# Substitutions in a minibinder against a DUF1667 protein

The target is a DUF1667 domain-containing protein from Thermotogota, and the binder is a helical minibinder of 66 residues.

Target sequence: MKGHITCVLCPLGCRISISEKNGEYKIEGNRCPRGKQYAIDELVSPKRVLTTNVKVVDGELELVSVKTSRPINKDIIINKMKEIKRVAVKAPVKVGDVIVEDLDGKGTALIATRNVRKRSE

Starting design: GDPDEALYADPDDYAIFVVELYYDYQKYGGGPREAREILREARRVLPRVKDPTIRKALERAIRDLQ

A model of the two together, with the target as the first chain:
């Protein structure tokens, strides 16, 4: 496995790489221990796209399906699901609508994956 | 903790999943087996659901599938 990332923890902006040889990871380009850990968290930590539902106000459906715009760390998923349950979005909702602009502090958006029309009346 | 407990530790989370199954069943179609399974799970979790919007969605699913 191999990957690259630019560390954003300080103005130096280290370009950090990770590679795997014989079952061991090698991290290069960091200038401090925090940069090394940042690279591990971003490039190696288990991640998945979070899919769930958000409450809809005045919608034909009570919930709308959503997904994260990119995979997020599995370690934070339970807490993010709690946060998402507190969110409500007003109908209409269109596929692609950004429901939350930055869920994880790293620019990951929560995006609607279905349409929900406003309730007739 | 217990993997099964982690998956269902918050009944509101499980209920959201069941409502999603019902929405997909209605939109894409499904057979009697899927309807019975959704209905069974909705009824099982309903007494434990705390959020009123999620509860309302489950109640609608039960009403429509029974």
């Amino acid at each position: 496995m191999k990957g690259h990332i630019t560390c954003v923890l300080c103005p130096l902006g280290c370009r950090i790489s990770i590679s795997e040889k014989n079952g061991e990871y090698k991290i290069e380009g960091n200038r401090c221990p925090r940069g090394k850990q940042y690279a591990i968290d971003e490039l190696v930590s288990p991640k998945r796209v979070l899919t769930t539902n958000v409450k809809v106000v005045d919608g034909e459906l009570e919930l709308v399906s959503v997904k994260t715009s990119r995979p997020i760390n599995k370690d934070i998923i339970i807490n993010k699901m709690k946060e998402i349950k507190r969110v409500a979005v007003k109908a209409p909702v269109k596929v692609g609508d950004v429901i939350v602009e930055d869920l994880d502090g790293k620019g990951t958006a929560l995006i609607a994956t279905r349409n929900v029309r406003k309730r007739s009346e | 903790g217990d993997p099964d407990e982690a998956l269902y530790a918050d009944p509101d989370d499980y209920a959201i999943f069941v409502v999603e199954l019902y929405y997909d069943y209605q939109k894409y179609g499904g057979g009697p087996r899927e309807a019975r399974e959704i209905l069974r799970e909705a009824r099982r979790v309903l007494p434990r659901v705390k959020d009123p919007t999620i509860r309302k969605a489950l109640e609608r699913a039960i009403r429509d599938l029974q």

Every judgement of binding here comes from a predicted interface, so structures and outcomes alike are computed, not measured.

The binder sits mainly on its second helix. Ile16 rests against target Asn53 and Lys85, Val19 meets target Leu63, and Tyr23 lies across target Leu61 and Leu63, hydrogen bonding to the latter's backbone. Salt bridges flank this patch, joining Asp10 and Asp13 to target Lys85, and Asp24 to target Arg114. The fourth helix leans on target Lys55 and Glu62, which pair with binder Asp51 and Arg60, respectively.

Each design is built on the best one so far, called the parent sequence, and compared with it.

## Design 1

In I16W+Y23W+K56R+R60W, tryptophans replace Ile16 by target Asn53, Tyr23 on the target leucines, and Arg60 opposite target Glu62, which binder Lys56 only grazes. Predicted affinity falls sharply. No reliable pose emerges; the large rings may be hard to accommodate, and Trp60 cannot keep the salt bridge.

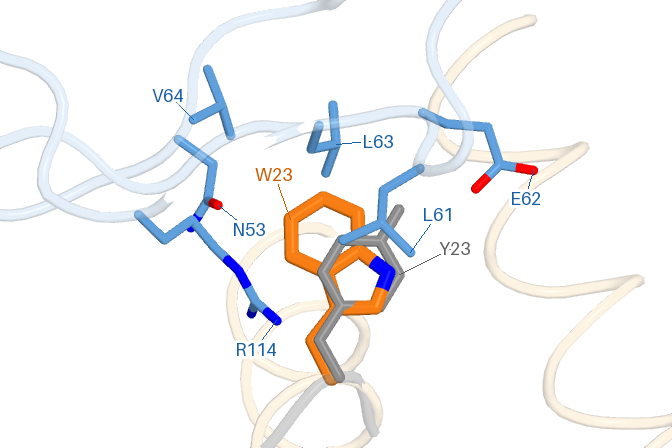
Y23W is overlaid on the parent pose, with the old side chain gray, the new one orange, and target residues including Leu61, Leu63 and Arg114 blue. Throughout, dashed lines are the polar contacts of just the one model drawn; a bond that most other predictions lack is treated as absent in the text.

## Design 2

E20I+K27T+A57L+R60H changes Glu20 and Lys27, which brush target Asn53 and Arg114 respectively, and Ala57 and Arg60, both against target Glu62. The modelled interface deteriorates badly, leaving the binder's placement uncertain. Weaker charge pairing at position 60 is one possible cause.

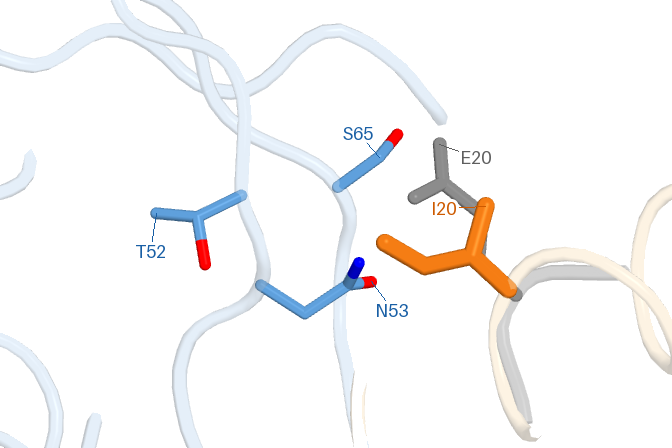
E20I is overlaid on the parent pose near target Thr52, Asn53 and Ser65.

## Design 3

I16A trims the side chain resting on target Asn53 and Lys85. Predicted affinity rises greatly, and this becomes the parent sequence. Ala16 still touches target Asn53, but the binder shifts and its Glu20 gains a salt bridge to target Arg114. The benefit probably comes from this reseating, so it may depend on the surrounding sequence.

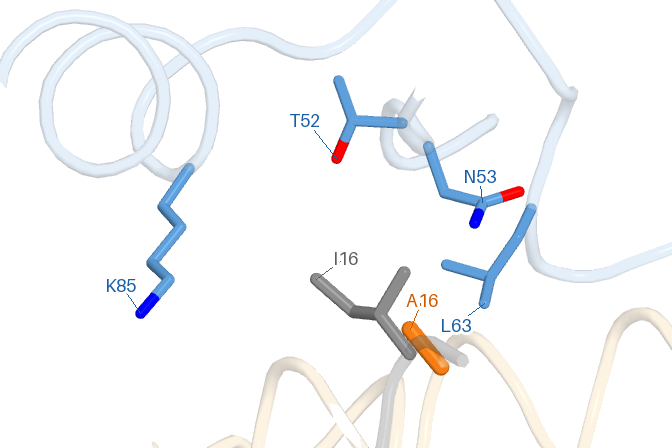
I16A is shown with target Thr52, Asn53, Leu63 and Lys85.

## Design 4

A16Y+D24Y+A57K+R60N enlarges the alanines at target Asn53 and Glu62 and replaces the salt-bridge partners of target Arg114 and Glu62. There is a steep fall in predicted affinity. With no trustworthy pose, I can only suspect crowding combined with lost charge pairing.

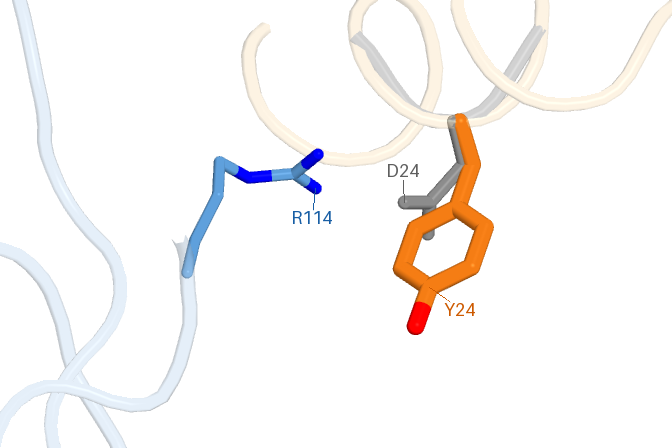
D24Y is placed on the parent pose beside target Arg114.

## Design 5

A6K+A16L+E20M+D24F alters Ala6 on target Ile78, Ala16 on target Asn53, and the acids paired with target Arg114. The modelled interface deteriorates. In a shifted pose, Leu16 reaches target Leu63 and Lys85 and makes a backbone hydrogen bond to target Asn53. Met20 meets target Thr51, Lys6 only skims target Ile78, and Phe24 finds no lasting partner. The new packing apparently cannot make up for the missing salt bridges.

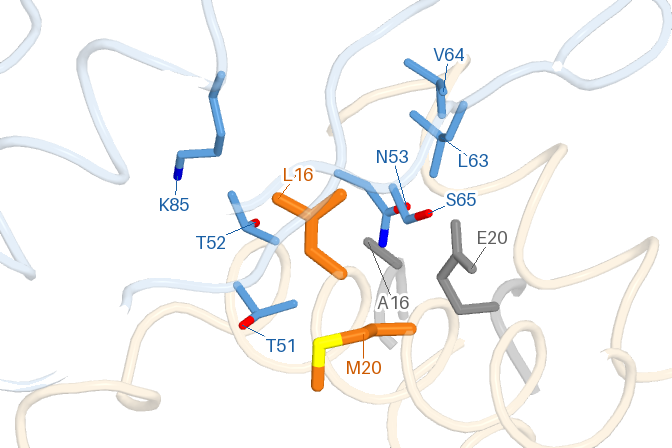
A16L+E20M appears among target Thr51, Asn53, Leu63 and Lys85.

## Design 6

D10R+E20D+Y23F+R60K reverses the charge facing target Lys85 and makes conservative changes opposite target Arg114 and Glu62. It also removes the hydroxyl of Tyr23, which in this parent hydrogen bonds to target Glu62 and Leu63. Predicted affinity falls a long way, and no dependable pose is found. Repulsion between binder Arg10 and target Lys85 could contribute, as could the missing hydroxyl.

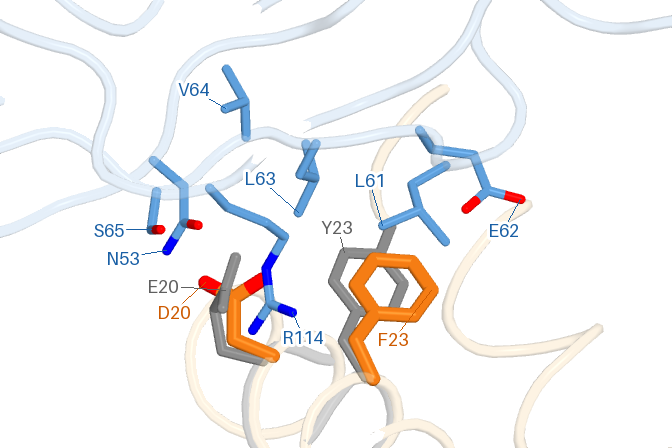
E20D+Y23F is overlaid on the parent pose near target Asn53, Glu62, Leu63 and Arg114.

## Design 7

L7D+A16I+Y23L+G31S changes Leu7 on target Ile77 and Met81, Ala16 on target Asn53, Tyr23 on the target leucines, and Gly31, which has no regular partner. The modelled interface deteriorates severely. Its geometry is uncertain, but a carboxylate would suit Leu7's nonpolar site poorly, and leucine lacks tyrosine's hydrogen-bonding tip.

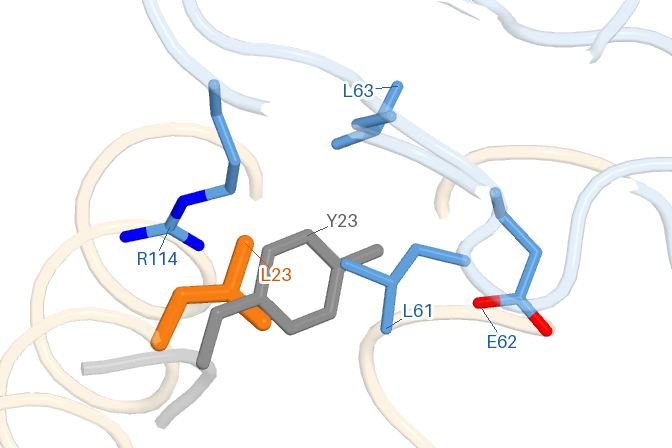
Y23L is shown with target Leu61, Glu62, Leu63 and Arg114.

## Design 8

E20R reverses the charge of the glutamate that touches target Asn53 and pairs with target Arg114. Predicted affinity falls. Arg20 lies against target Ser65 instead, and binder Tyr23 also loses contact with target Arg114. This single substitution suggests that the target's arginine favors an acid here.

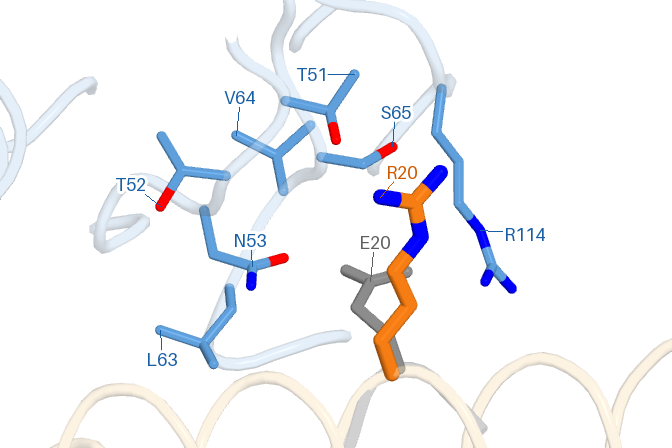
E20R appears with target Asn53, Ser65 and Arg114.

## Design 9

T53K replaces the fourth-helix threonine lying against target Lys55. Predicted affinity falls heavily. The binder has no clear placement, plausibly because a long, positive side chain is a poor neighbour for another lysine.

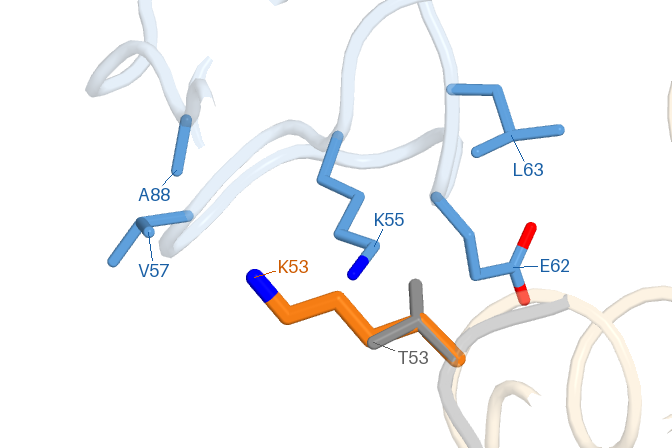
T53K is placed on the parent pose near target Lys55, Glu62 and Leu63.

## Design 10

V19G removes the side chain that meets target Leu63. The modelled interface deteriorates greatly, with no convincing pose. Glycine offers no hydrophobic packing and tends to destabilize helices, and either effect could be responsible.

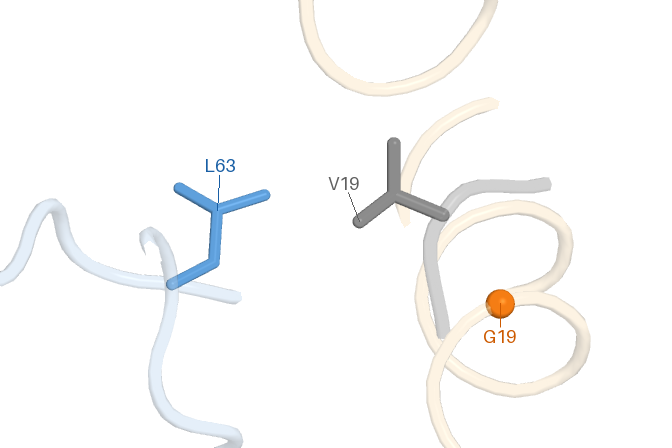
V19G is shown opposite target Leu63.

## Design 11

D10E+V19K+E20L+D51Y changes Val19 on target Leu63 and the acids paired with target Lys85, Arg114 and Lys55. A large fall in predicted affinity follows. The new contacts cannot be trusted, but this combination seems to put charge against a nonpolar patch while removing it where the target is basic.

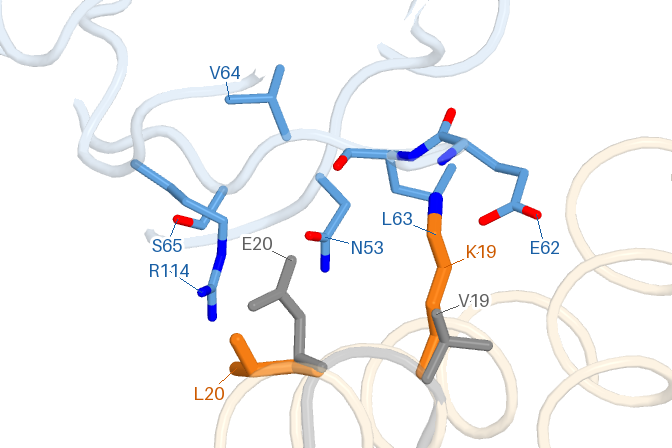
V19K+E20L is overlaid on the parent pose near target Asn53, Leu63 and Arg114.

## Design 12

E20N+Y23L+E34M+E59L replaces Glu20, paired with target Arg114, Tyr23 on the target leucines, and two glutamates without steady contacts. The modelled interface deteriorates markedly. Asn20 hydrogen bonds to target Asn53 but makes no salt bridge. Leu23 still touches target Leu61 and Arg114, yet the tyrosine's hydrogen bonds are gone, and both Leu23 and Val19 are off target Leu63. Binder Ala57 reaches that leucine, apparently without making up for the loosened centre.

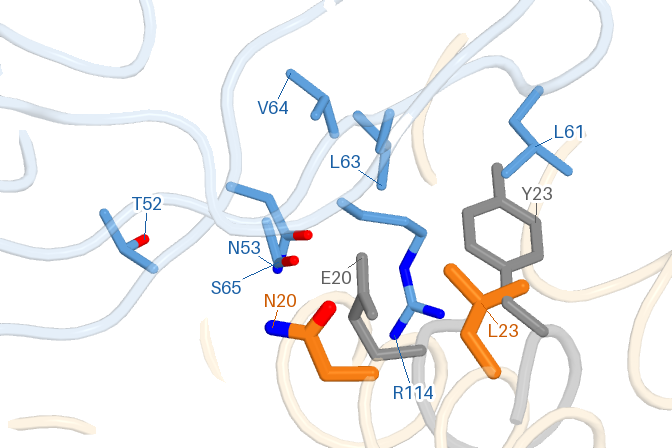
E20N+Y23L appears with target Asn53, Leu61, Leu63 and Arg114.

## Design 13

D4P+L7N+D10G+V19L alters the aspartates paired with target Arg48 and Lys85, Leu7 on target Ile77 and Met81, and Val19 on target Leu63. Predicted affinity falls far below the parent's. No pose is dependable; the binder's N-terminal region probably loses both charge pairing and hydrophobic contact.

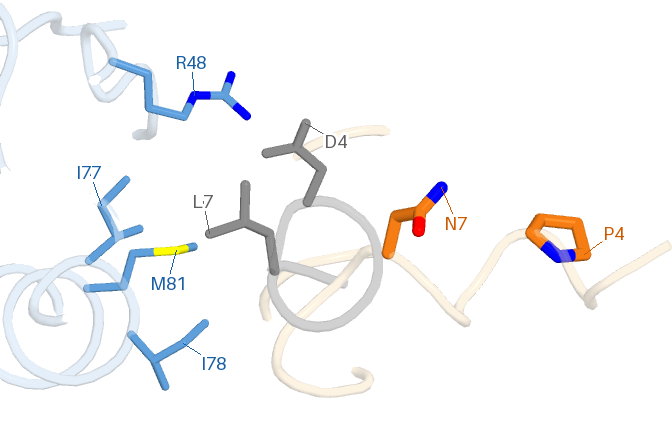
D4P+L7N is placed on the parent pose near target Arg48, Ile77, Ile78 and Met81.

## Design 14

P3L+Y14A+K27Q+E41D changes Pro3, which grazes target Ile78, and Lys27, whose positive charge sits close to target Arg114. Binder Tyr14 and Glu41 have no steady contacts. The modelled interface improves, and all four substitutions enter the parent sequence. Gln27 hydrogen bonds to target Arg114, and binder Glu20 gains a hydrogen bond to target Asn53. The other new residues make no lasting contact, so relief of repulsion is the likeliest explanation, although K27Q is not tested alone.

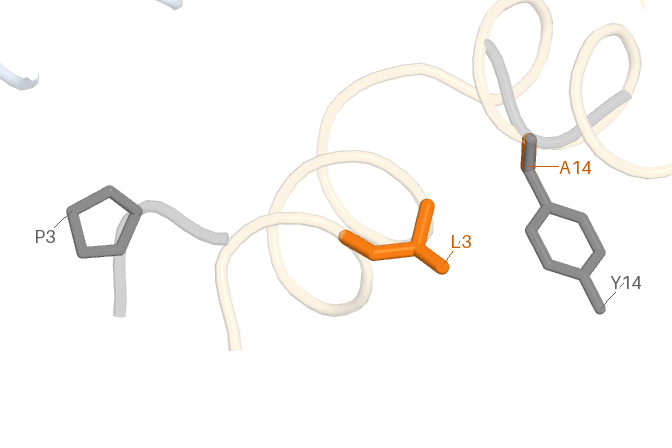
P3L+Y14A is shown with the old binder laid onto the new pose and no target residue close enough to draw.

## Design 15

D12E+A16I+Y23V+R60Y replaces Ala16 on target Asn53, Tyr23 on the target leucines, Arg60 opposite target Glu62, and Asp12, which has no consistent partner. Predicted affinity falls steeply, and the binding mode is unresolved. Losing the tyrosine's reach and the arginine's charge may both matter.

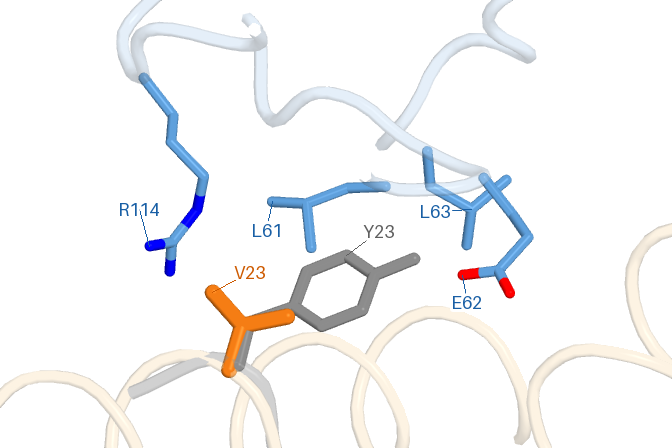
Y23V is overlaid on the parent pose near target Leu61, Glu62, Leu63 and Arg114.

## Design 16

E20Y+D51P+A57R+R60L replaces salt-bridge partners of target Arg114, Lys55 and Glu62, along with the alanine against that glutamate. The modelled interface deteriorates drastically. There is no credible pose to inspect, but removing charge pairs across so much of the interface is a plausible cause.

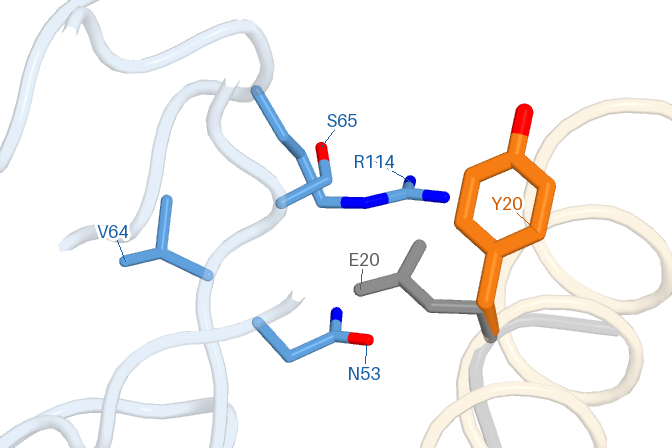
E20Y is placed on the parent pose near target Asn53, Ser65 and Arg114.

## Design 17

L3D+D13N+A16I+E34M changes Asp13, which touches target Met81 and pairs with target Lys85, and Ala16 on target Asn53. Binder Leu3 and Glu34 lack steady contacts. Predicted affinity rises, and the substitutions are kept.

Asp3 forms a salt bridge with target Lys74. Asn13 stays on target Met81 and hydrogen bonds to target Lys85, Ile16 fits against target Thr52, Asn53 and Lys85, and Met34 remains unengaged. Binder Tyr23 gives up its hydrogen bonding to target Glu62. The new charge pair and fuller packing may outweigh that loss, though no single substitution can be credited. Since removing Ile16 helped earlier, its value probably depends on its neighbours.

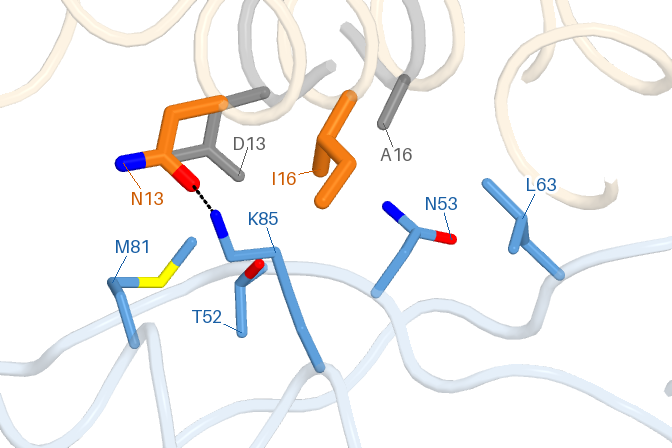
D13N+A16I appears with target Thr52, Asn53, Met81 and Lys85.

## The final design

Design 17 is the best overall, with predicted affinity far above the start. It carries P3D+D13N+Y14A+K27Q+E34M+E41D, with position 16 back at isoleucine.

Final sequence: GDDDEALYADPDNAAIFVVELYYDYQQYGGGPRMAREILRDARRVLPRVKDPTIRKALERAIRDLQ

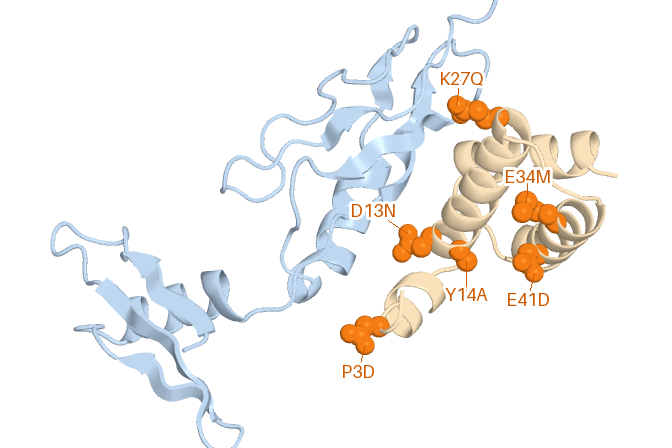
The whole final complex has the target pale blue, the binder pale orange, and side chains that differ from the start as orange spheres.

## What this target wants

The predictions favor a hydrophobic centre, with binder Val19 and Tyr23 on target Leu63 and the tyrosine also bonding to its backbone. Binder Leu7 adds nonpolar contact with target Ile77 and Met81. Position 16 takes alanine or isoleucine depending on context, while aromatic residues there appear only in poorly performing combinations.

Around that centre, the models favor complementary charge. Binder acids at 3, 4, 10 and 51 face target Lys74, Arg48, Lys85 and Lys55, respectively, and binder Arg60 pairs with target Glu62. Target Arg114 is best served by binder Glu20, Asp24 and a neutral, polar Gln27. Position 13 can engage target Lys85 with either aspartate or asparagine.

The clearest things to avoid, from single substitutions, are arginine at binder position 20, lysine in place of Thr53, and glycine at 19. Every design that replaces binder Tyr23 or Arg60 also lowers predicted affinity, though always alongside other changes.